Target: copper resistance protein CopC from Hyphomicrobiales.

Target sequence: MLRVFSVMVGASLLVSTALAHSSKEGTMPEDGAVLEVAPAEISILFDEAATLTRVALTHSHGDVSDETRLDAPRDATDAATLEAPDLGPGTYTVDWRALSSDGHPVNGSFSYTVTGD

Starting nanobody (VHH) sequence: QVQLVETGGGLVQPGGSLKLSCAASGSISSFYRVGWYRQAPGKQRELVATMKSDGSTNSEDSVKGRFTISRDNAKNTVYLQMNSLKPEDTAVYYCNAIYLGVSLIRYWGQGTQVTVSS

Folding the sequences together gives this model.
Amino acid sequence: MLRVFSVMVGASLLVSTALAHSSKEGTMPEDGAVLEVAPAEISILFDEAATLTRVALTHSHGDVSDETRLDAPRDATDAATLEAPDLGPGTYTVDWRALSSDGHPVNGSFSYTVTGD
Amino acid sequence: QVQLVETGGGLVQPGGSLKLSCAASGSISSFYRVGWYRQAPGKQRELVATMKSDGSTNSEDSVKGRFTISRDNAKNTVYLQMNSLKPEDTAVYYCNAIYLGVSLIRYWGQGTQVTVSS
């Protein structure tokens, strides 16, 4: 008589859900982009609708660094586009905070460099 | 300029299935993300399912397990297989594509009506 083995497939049904916390899918400009001209707009894409609650842009050139609060759309969206200032050559670092549609706070950062030619 | 044209909508009974198609006038492999949105009467347009250029997908919780997004790059076509349809799925379904170039560009189709009613 052969004994039946119970094969327990150790697939944790919750593992992939725990790793699916990402709310940001990408940015425009791409993080680390090098541009000749400062973009008039920046964009943050989310994997589900979110509401931006704070966006700060830090411009650094030489030893000088300045932070500016950007006006963010107040509507929940899966792709948020903001007007961005032209502060000349330097590194632009964008730090942002949002609430996902289920109410979880999320945050992130990206940067781009403007050479000015 | 990219054009998106949806087909495959119609009237279906609860529990039925439909397959939506979205034909693109350009290469869909060049888009950052393609997807399907829907808008029911009196409601905001909502995301249903998306697929990024690397083939990874995401879908709204209410349609998980019932709706499947896919694509055929050779035909420049995006699909939405909709199974186990419910009256709550009644909406105009829009194809969408996102291109990331110098700026973010969204392309929308004109939509196709899906009606789930007995």

All structures and binding outcomes here were predicted from modeled interfaces, and none was measured.

## Step 1: Leu104→Ser

Predicted binding of the Leu104→Ser variant showed a loss relative to the parent, here the starting design. In CDR3, Leu104 had rested against target Ser43 and Leu45. The variant had no reliable pose, possibly because serine gave up nonpolar contact with nothing to compensate.

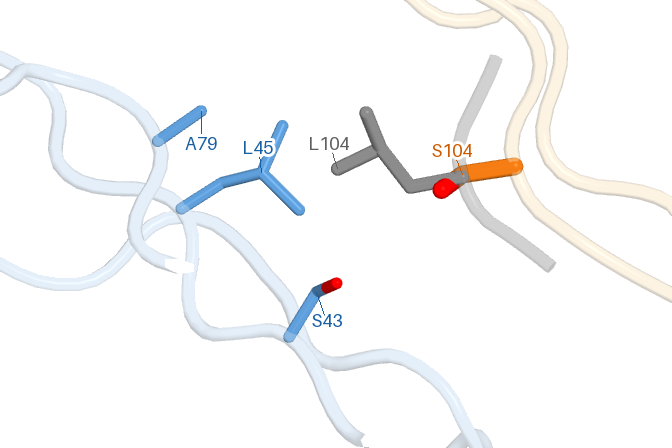
Leu104→Ser laid onto the parent's pose, with the old side chain gray, the new one orange, and target Ser43, Leu45 and Ala79 blue. Throughout, dashed lines are the polar contacts of just the one model drawn; the description keeps to bonds found in a majority of the models.

## Step 2: Arg33→Gly and Asn58→Glu

In a word, the prediction for Arg33→Gly with Asn58→Glu was worse. Arg33 in CDR1 had formed salt bridges with target Glu25 and Asp78 and hydrogen-bonded to the target backbone at Phe46, as CDR2's Asn58 had at Asp47. Shifting charge toward negative beside this acidic surface may explain why the variant could not be placed confidently.

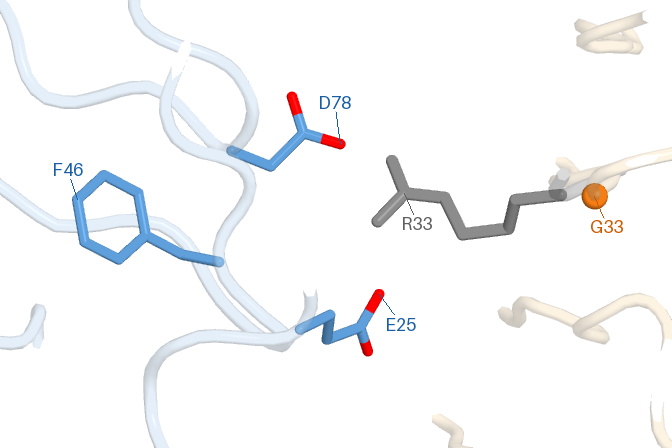
Arg33→Gly in the parent's pose, near target Glu25, Phe46 and Asp78.

## Step 3: Thr50→Asn

On this prediction, Thr50→Asn made binding stronger. Thr50 in CDR2 had lacked a steady contact, whereas asparagine hydrogen-bonded to target Asp78, probably because its amide reached farther. Binder Arg33 and Tyr37 gained bonds to that aspartate's backbone, and Leu47 met target Ala49, although Tyr37 and Ile98 lost packing against target Asp78 and Leu45, respectively. This variant became the parent.

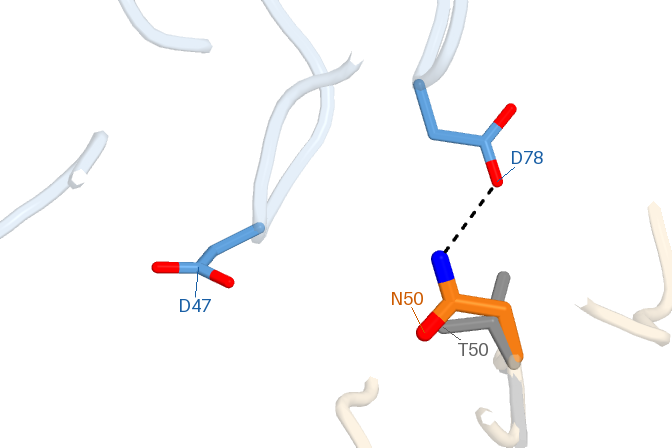
Thr50→Asn in the new pose, near target Asp47 and Asp78.

## Step 4: Ser103→Pro

The Ser103→Pro variant's predicted grip was far looser than the parent's. Ser103 in CDR3 had only grazed target Met28, so its contacts did not explain the loss of a dependable pose. Proline may have restricted the loop's backbone.

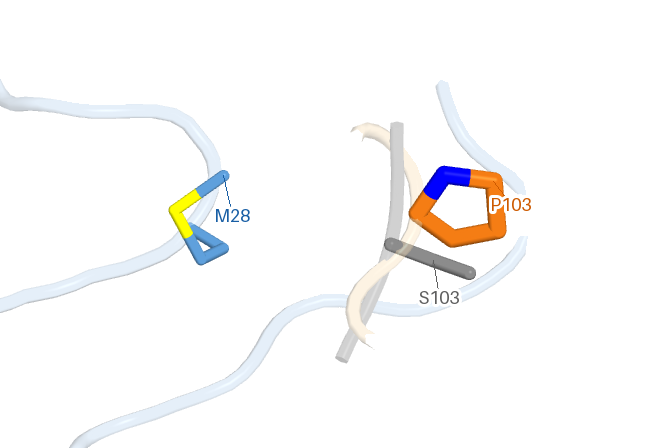
Ser103→Pro beside target Met28.

## Step 5: Asn50→Asp and Val102→Ile

For Asn50→Asp with Val102→Ile, computed binding showed a large loss against the parent. Asn50 had hydrogen-bonded to target Asp78, while Val102 in CDR3 had brushed target Met28. No trustworthy pose emerged. Repulsion between the aspartates was a plausible cause, though the mutations were not tested separately.

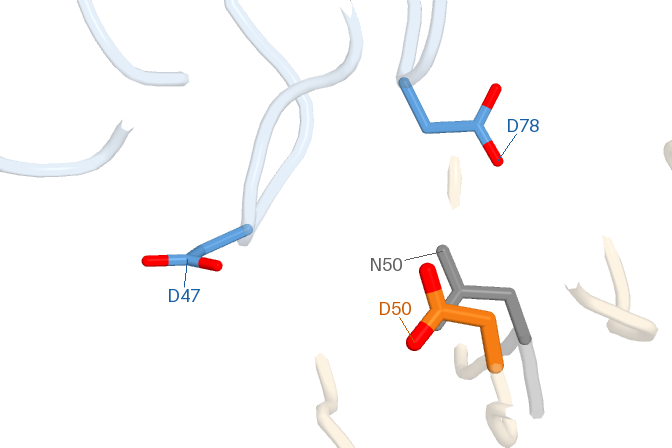
Asn50→Asp near target Asp47 and Asp78.

## Step 6: Lys52→Ile and Arg106→Asn

The short verdict on Lys52→Ile with Arg106→Asn was far worse, as modeled. Lys52 in CDR2 had paired with target Asp47. Arg106 in CDR3 had paired with target Asp78 and hydrogen-bonded to target Thr77 and the Ala79 backbone. The variant's placement was uncertain, probably because neutral side chains could not replace those salt bridges.

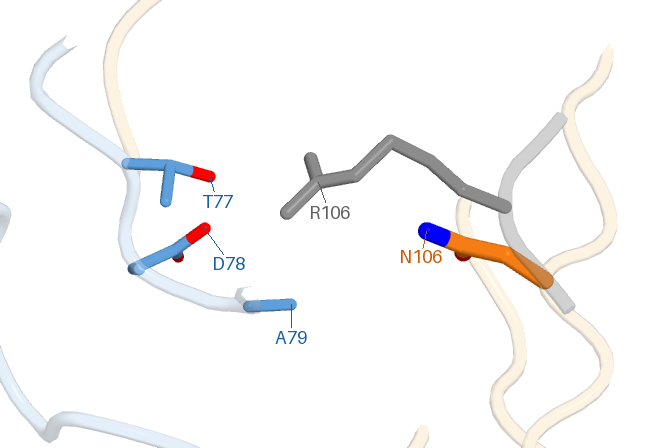
Arg106→Asn near target Thr77, Asp78 and Ala79.

## Step 7: Tyr32→Phe

Tyr32→Phe was predicted to leave binding about the same. Both rings at this CDR1 position lay against target Leu45, suggesting that the hydroxyl added little. The parent kept tyrosine.

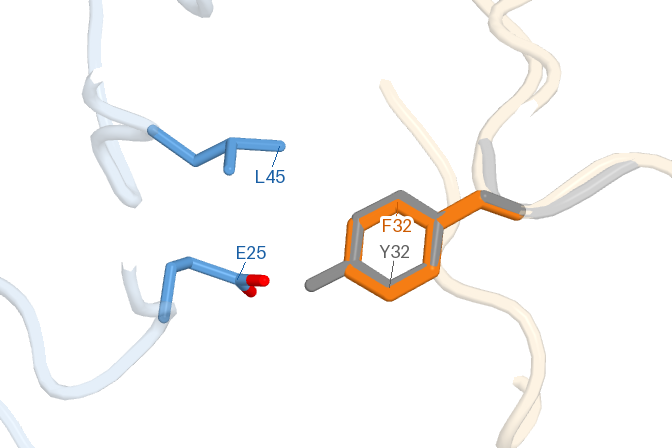
Tyr32→Phe in the new pose, near target Glu25 and Leu45.

## Step 8: Arg33→Tyr and Gly101→Arg

With Arg33→Tyr and Gly101→Arg, the modeled grip was much looser than before. Arg33 had made a salt bridge with target Asp78 and bonded to the target backbone there and at Phe46. Gly101 in CDR3 had scarcely reached target Met28. No convincing pose remained. A bulky ring may have fitted poorly at position 33, but either mutation could have contributed.

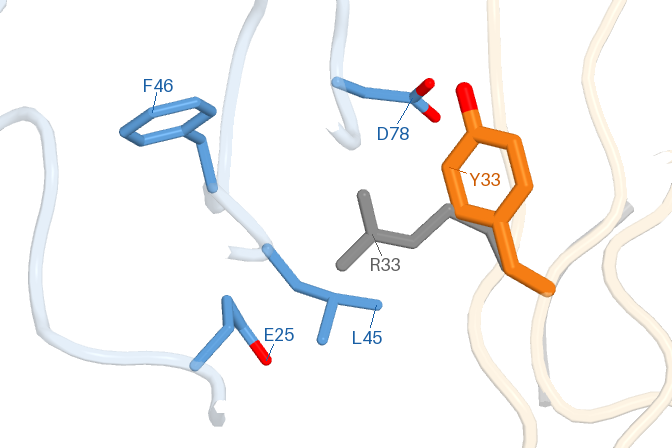
Arg33→Tyr in the parent's pose, near target Glu25, Leu45, Phe46 and Asp78.

## Step 9: Tyr32→Ile

Predicted binding for Tyr32→Ile came out roughly level with the parent. Isoleucine kept the contact with target Leu45 and added one with target Glu25, while binder Arg33 also settled against that leucine. An aromatic ring seemed unnecessary here, but the extra packing brought no clear gain and the mutation was not kept.

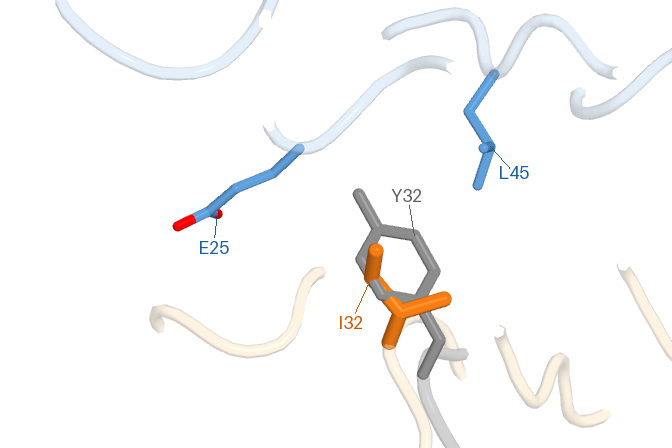
Tyr32→Ile near target Glu25 and Leu45.

## Step 10: Ile98→Arg and Leu100→Gly

Put briefly, Ile98→Arg with Leu100→Gly was predicted to be far worse. In CDR3, Ile98 had lightly touched target Leu45, Asp78 and Ala79, and Leu100 had covered target Met28 and Leu45. The variant lacked a reliable pose. Adding charge and removing a leucine probably suited this largely nonpolar patch poorly.

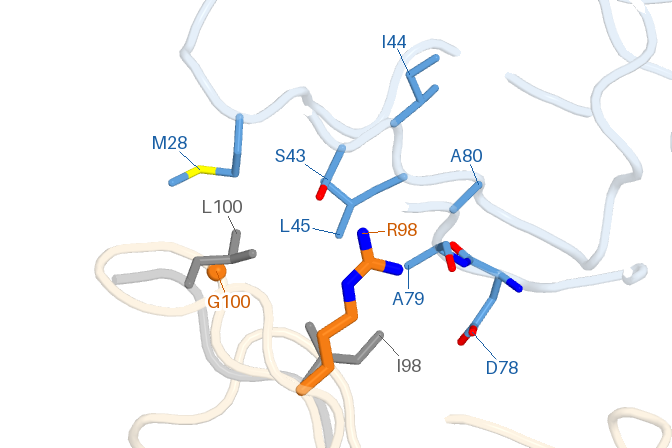
Ile98→Arg and Leu100→Gly in the parent's pose, near target Met28, Leu45, Asp78 and Ala79.

## Step 11: Lys52→Tyr and Leu100→Ile

As computed, Lys52→Tyr with Leu100→Ile made binding far weaker. Tyrosine could not reproduce the lysine's salt bridge to target Asp47, and isoleucine, branching nearer the backbone, may have fitted target Met28 and Leu45 less well than leucine. With the pose unresolved and the mutations combined, the cause stayed open.

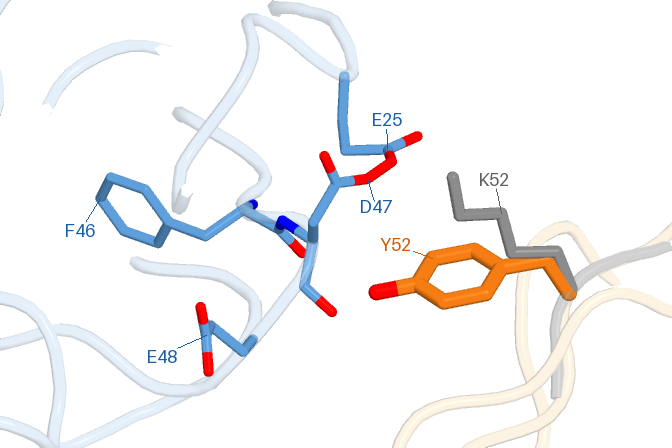
Lys52→Tyr in the parent's pose, near target Glu25, Phe46, Asp47 and Glu48.

## Step 12: Tyr32→Asn and Asn58→Tyr

The variant carrying Tyr32→Asn and Asn58→Tyr had a tighter predicted grip and became the parent. Asn32 still lay against target Leu45. Tyr58 kept Asn58's contact with target Glu48, reached target Ala49 and hydrogen-bonded to target Ser101. Elsewhere, Ile98 regained packing with target Leu45, while Arg33 lost its salt bridge and backbone bond to target Asp78. Tyrosine's longer reach plausibly helped, though neither mutation was isolated.

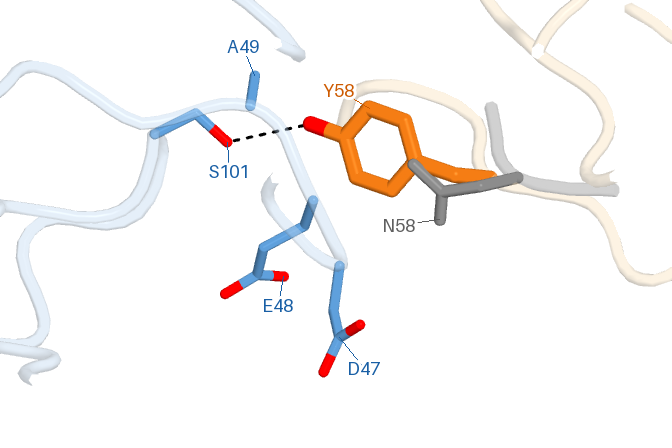
Asn58→Tyr near target Asp47, Glu48, Ala49 and Ser101.

## Step 13: Tyr58→Asp and Leu100→Asn

Modeled binding of the Tyr58→Asp, Leu100→Asn variant fell far below the parent's. Tyr58 had engaged target Glu48, Ala49 and Ser101, and Leu100 had lain across target Glu25, Met28 and Leu45. No dependable pose was found. Aspartate may have been repelled by the acidic loop, and asparagine probably replaced leucine's nonpolar surface poorly.

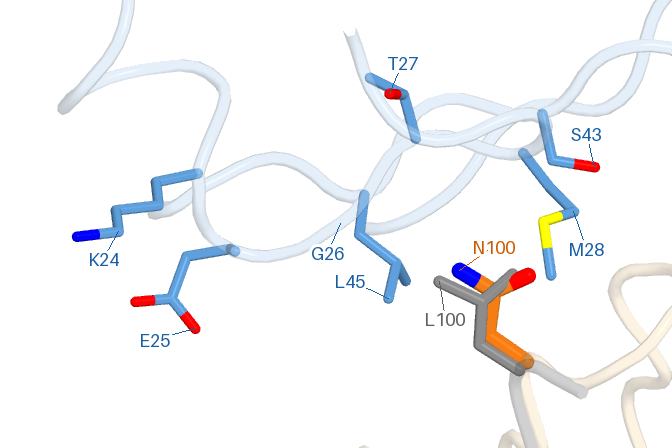
Leu100→Asn near target Glu25, Thr27, Met28, Ser43 and Leu45.

## Step 14: Arg33→Ile and Gly101→Arg

One word summed up the prediction for Arg33→Ile with Gly101→Arg: neutral. Arg33 had paired with target Glu25, touched target Leu45 and bonded to the target's Phe46 backbone. Ile33 instead leaned on target Asp78, and binder Tyr37 lost its bond to target Thr77. Arg101, like glycine, only skimmed target Met28. Arg33 thus appeared replaceable in this parent, for reasons the contacts left unclear. Neither mutation was kept.

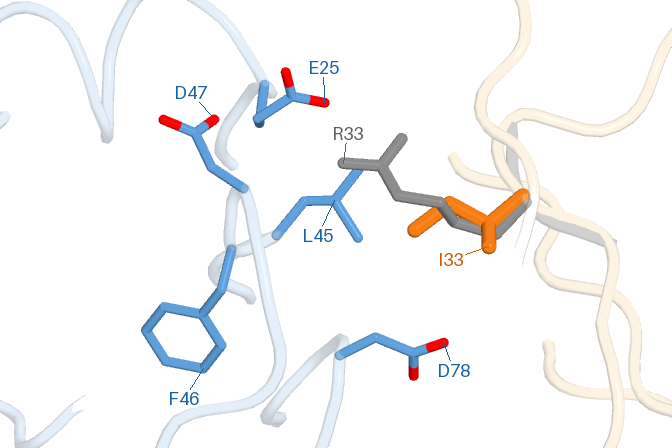
Arg33→Ile near target Glu25, Leu45, Phe46 and Asp78.

## Step 15: Leu104→Ser

In the current parent, Leu104→Ser was predicted to make binding far weaker. Serine exchanged leucine's packing against target Ser43 for hydrogen bonds to target Ser43 and Thr81. Meanwhile, binder Asn32 and Tyr58 lost their packing with target Leu45 and Ala49, respectively. The new bonds apparently did not make up for the looser fit.

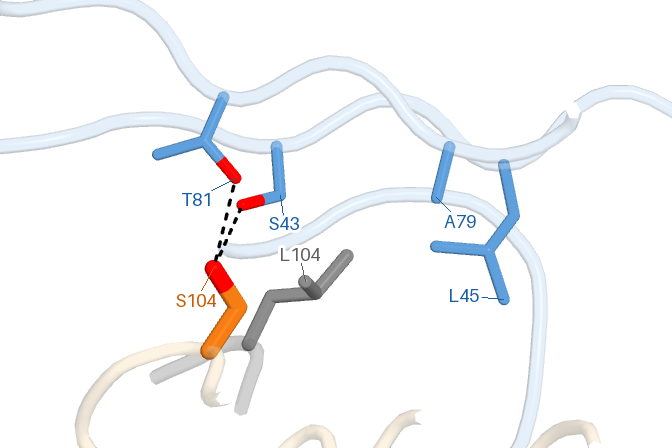
Leu104→Ser near target Ser43, Leu45, Ala79 and Thr81.

## Step 16: Ile98→Phe and Leu104→Ser

With Ile98→Phe and Leu104→Ser together, the computed grip was far tighter, and this variant became the parent. Phe98 kept isoleucine's contact with target Leu45 and extended to target Ala79. Ser104 hydrogen-bonded to target Ser43 and, through its own backbone, to target Glu41, while Leu100 gained packing against target Ser43. Since Leu104→Ser alone had hurt the same parent, Phe98 accounted for the reversal, perhaps by supplying packing that let the loop settle. Phe98 was not tested alongside Leu104.

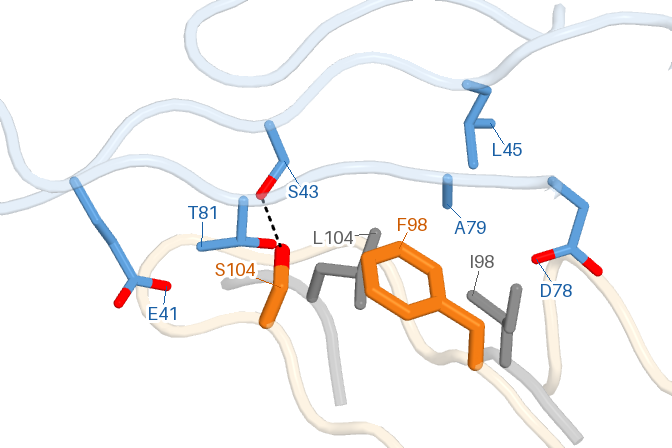
Ile98→Phe and Leu104→Ser near target Glu41, Ser43, Leu45 and Ala79.

## Step 17: Ser104→Tyr

For Ser104→Tyr, predicted binding showed a large loss relative to the parent. Ser104 had bonded to target Glu41 and Ser43, and the variant could not be placed with confidence. The ring may have been too bulky to sit against that strand, and serine was retained.

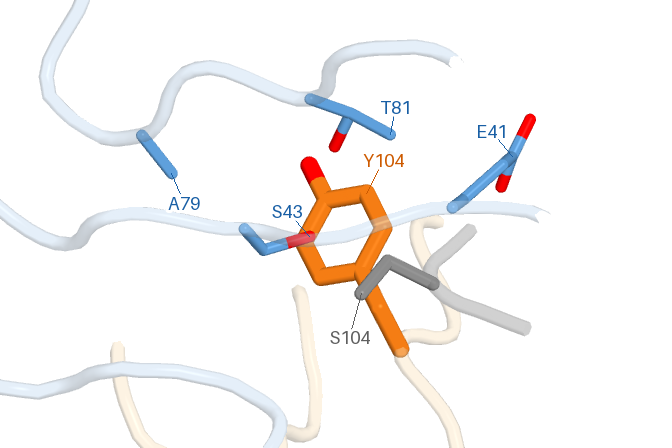
Ser104→Tyr near target Glu41, Ser43, Ala79 and Thr81.

## The final design

The best design came from step 16 and carried Tyr32→Asn, Thr50→Asn, Asn58→Tyr, Ile98→Phe and Leu104→Ser. It had a confidently modeled interface and was predicted to bind far better than the start.

Final sequence: QVQLVETGGGLVQPGGSLKLSCAASGSISSFNRVGWYRQAPGKQRELVANMKSDGSTYSEDSVKGRFTISRDNAKNTVYLQMNSLKPEDTAVYYCNAFYLGVSSIRYWGQGTQVTVSS

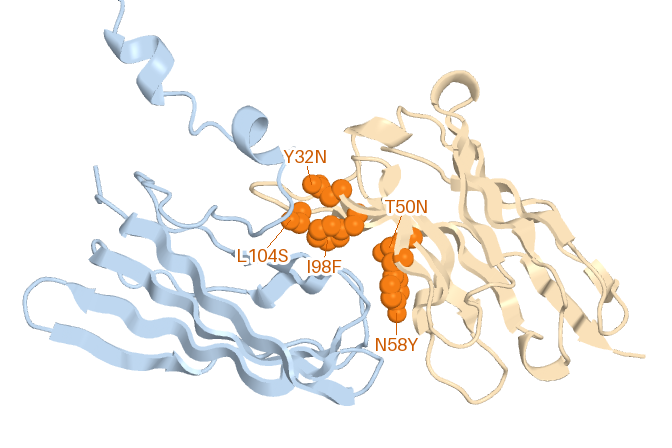
The final complex, with the target pale blue, the binder pale orange and side chains that differ from the start as orange spheres.

## What this target wants from a binder

The predictions favored hydrogen-bond donors and positive charge facing the target's acidic loops. Binder Asn50, Arg106 and framework Tyr37 converged on target Asp78, Lys52 paired with target Asp47, and Tyr58 offered a ring to target Glu48 and Ala49 and a hydrogen bond to target Ser101. Around target Leu45, they favored substantial nonpolar side chains, Phe98 and Leu100. A small polar serine at binder position 104 was favored only alongside Phe98. Binder position 32 tolerated varied side chains, and position 33 accepted arginine or, in one background, isoleucine.

The predictions disfavored proline at binder position 103 and tyrosine at 104. On the less certain evidence of paired mutations, they also argued against acidic residues at 50 or 58, glycine or tyrosine at 33, arginine at 98, replacing Leu100, and removing the positive charges at 52 and 106.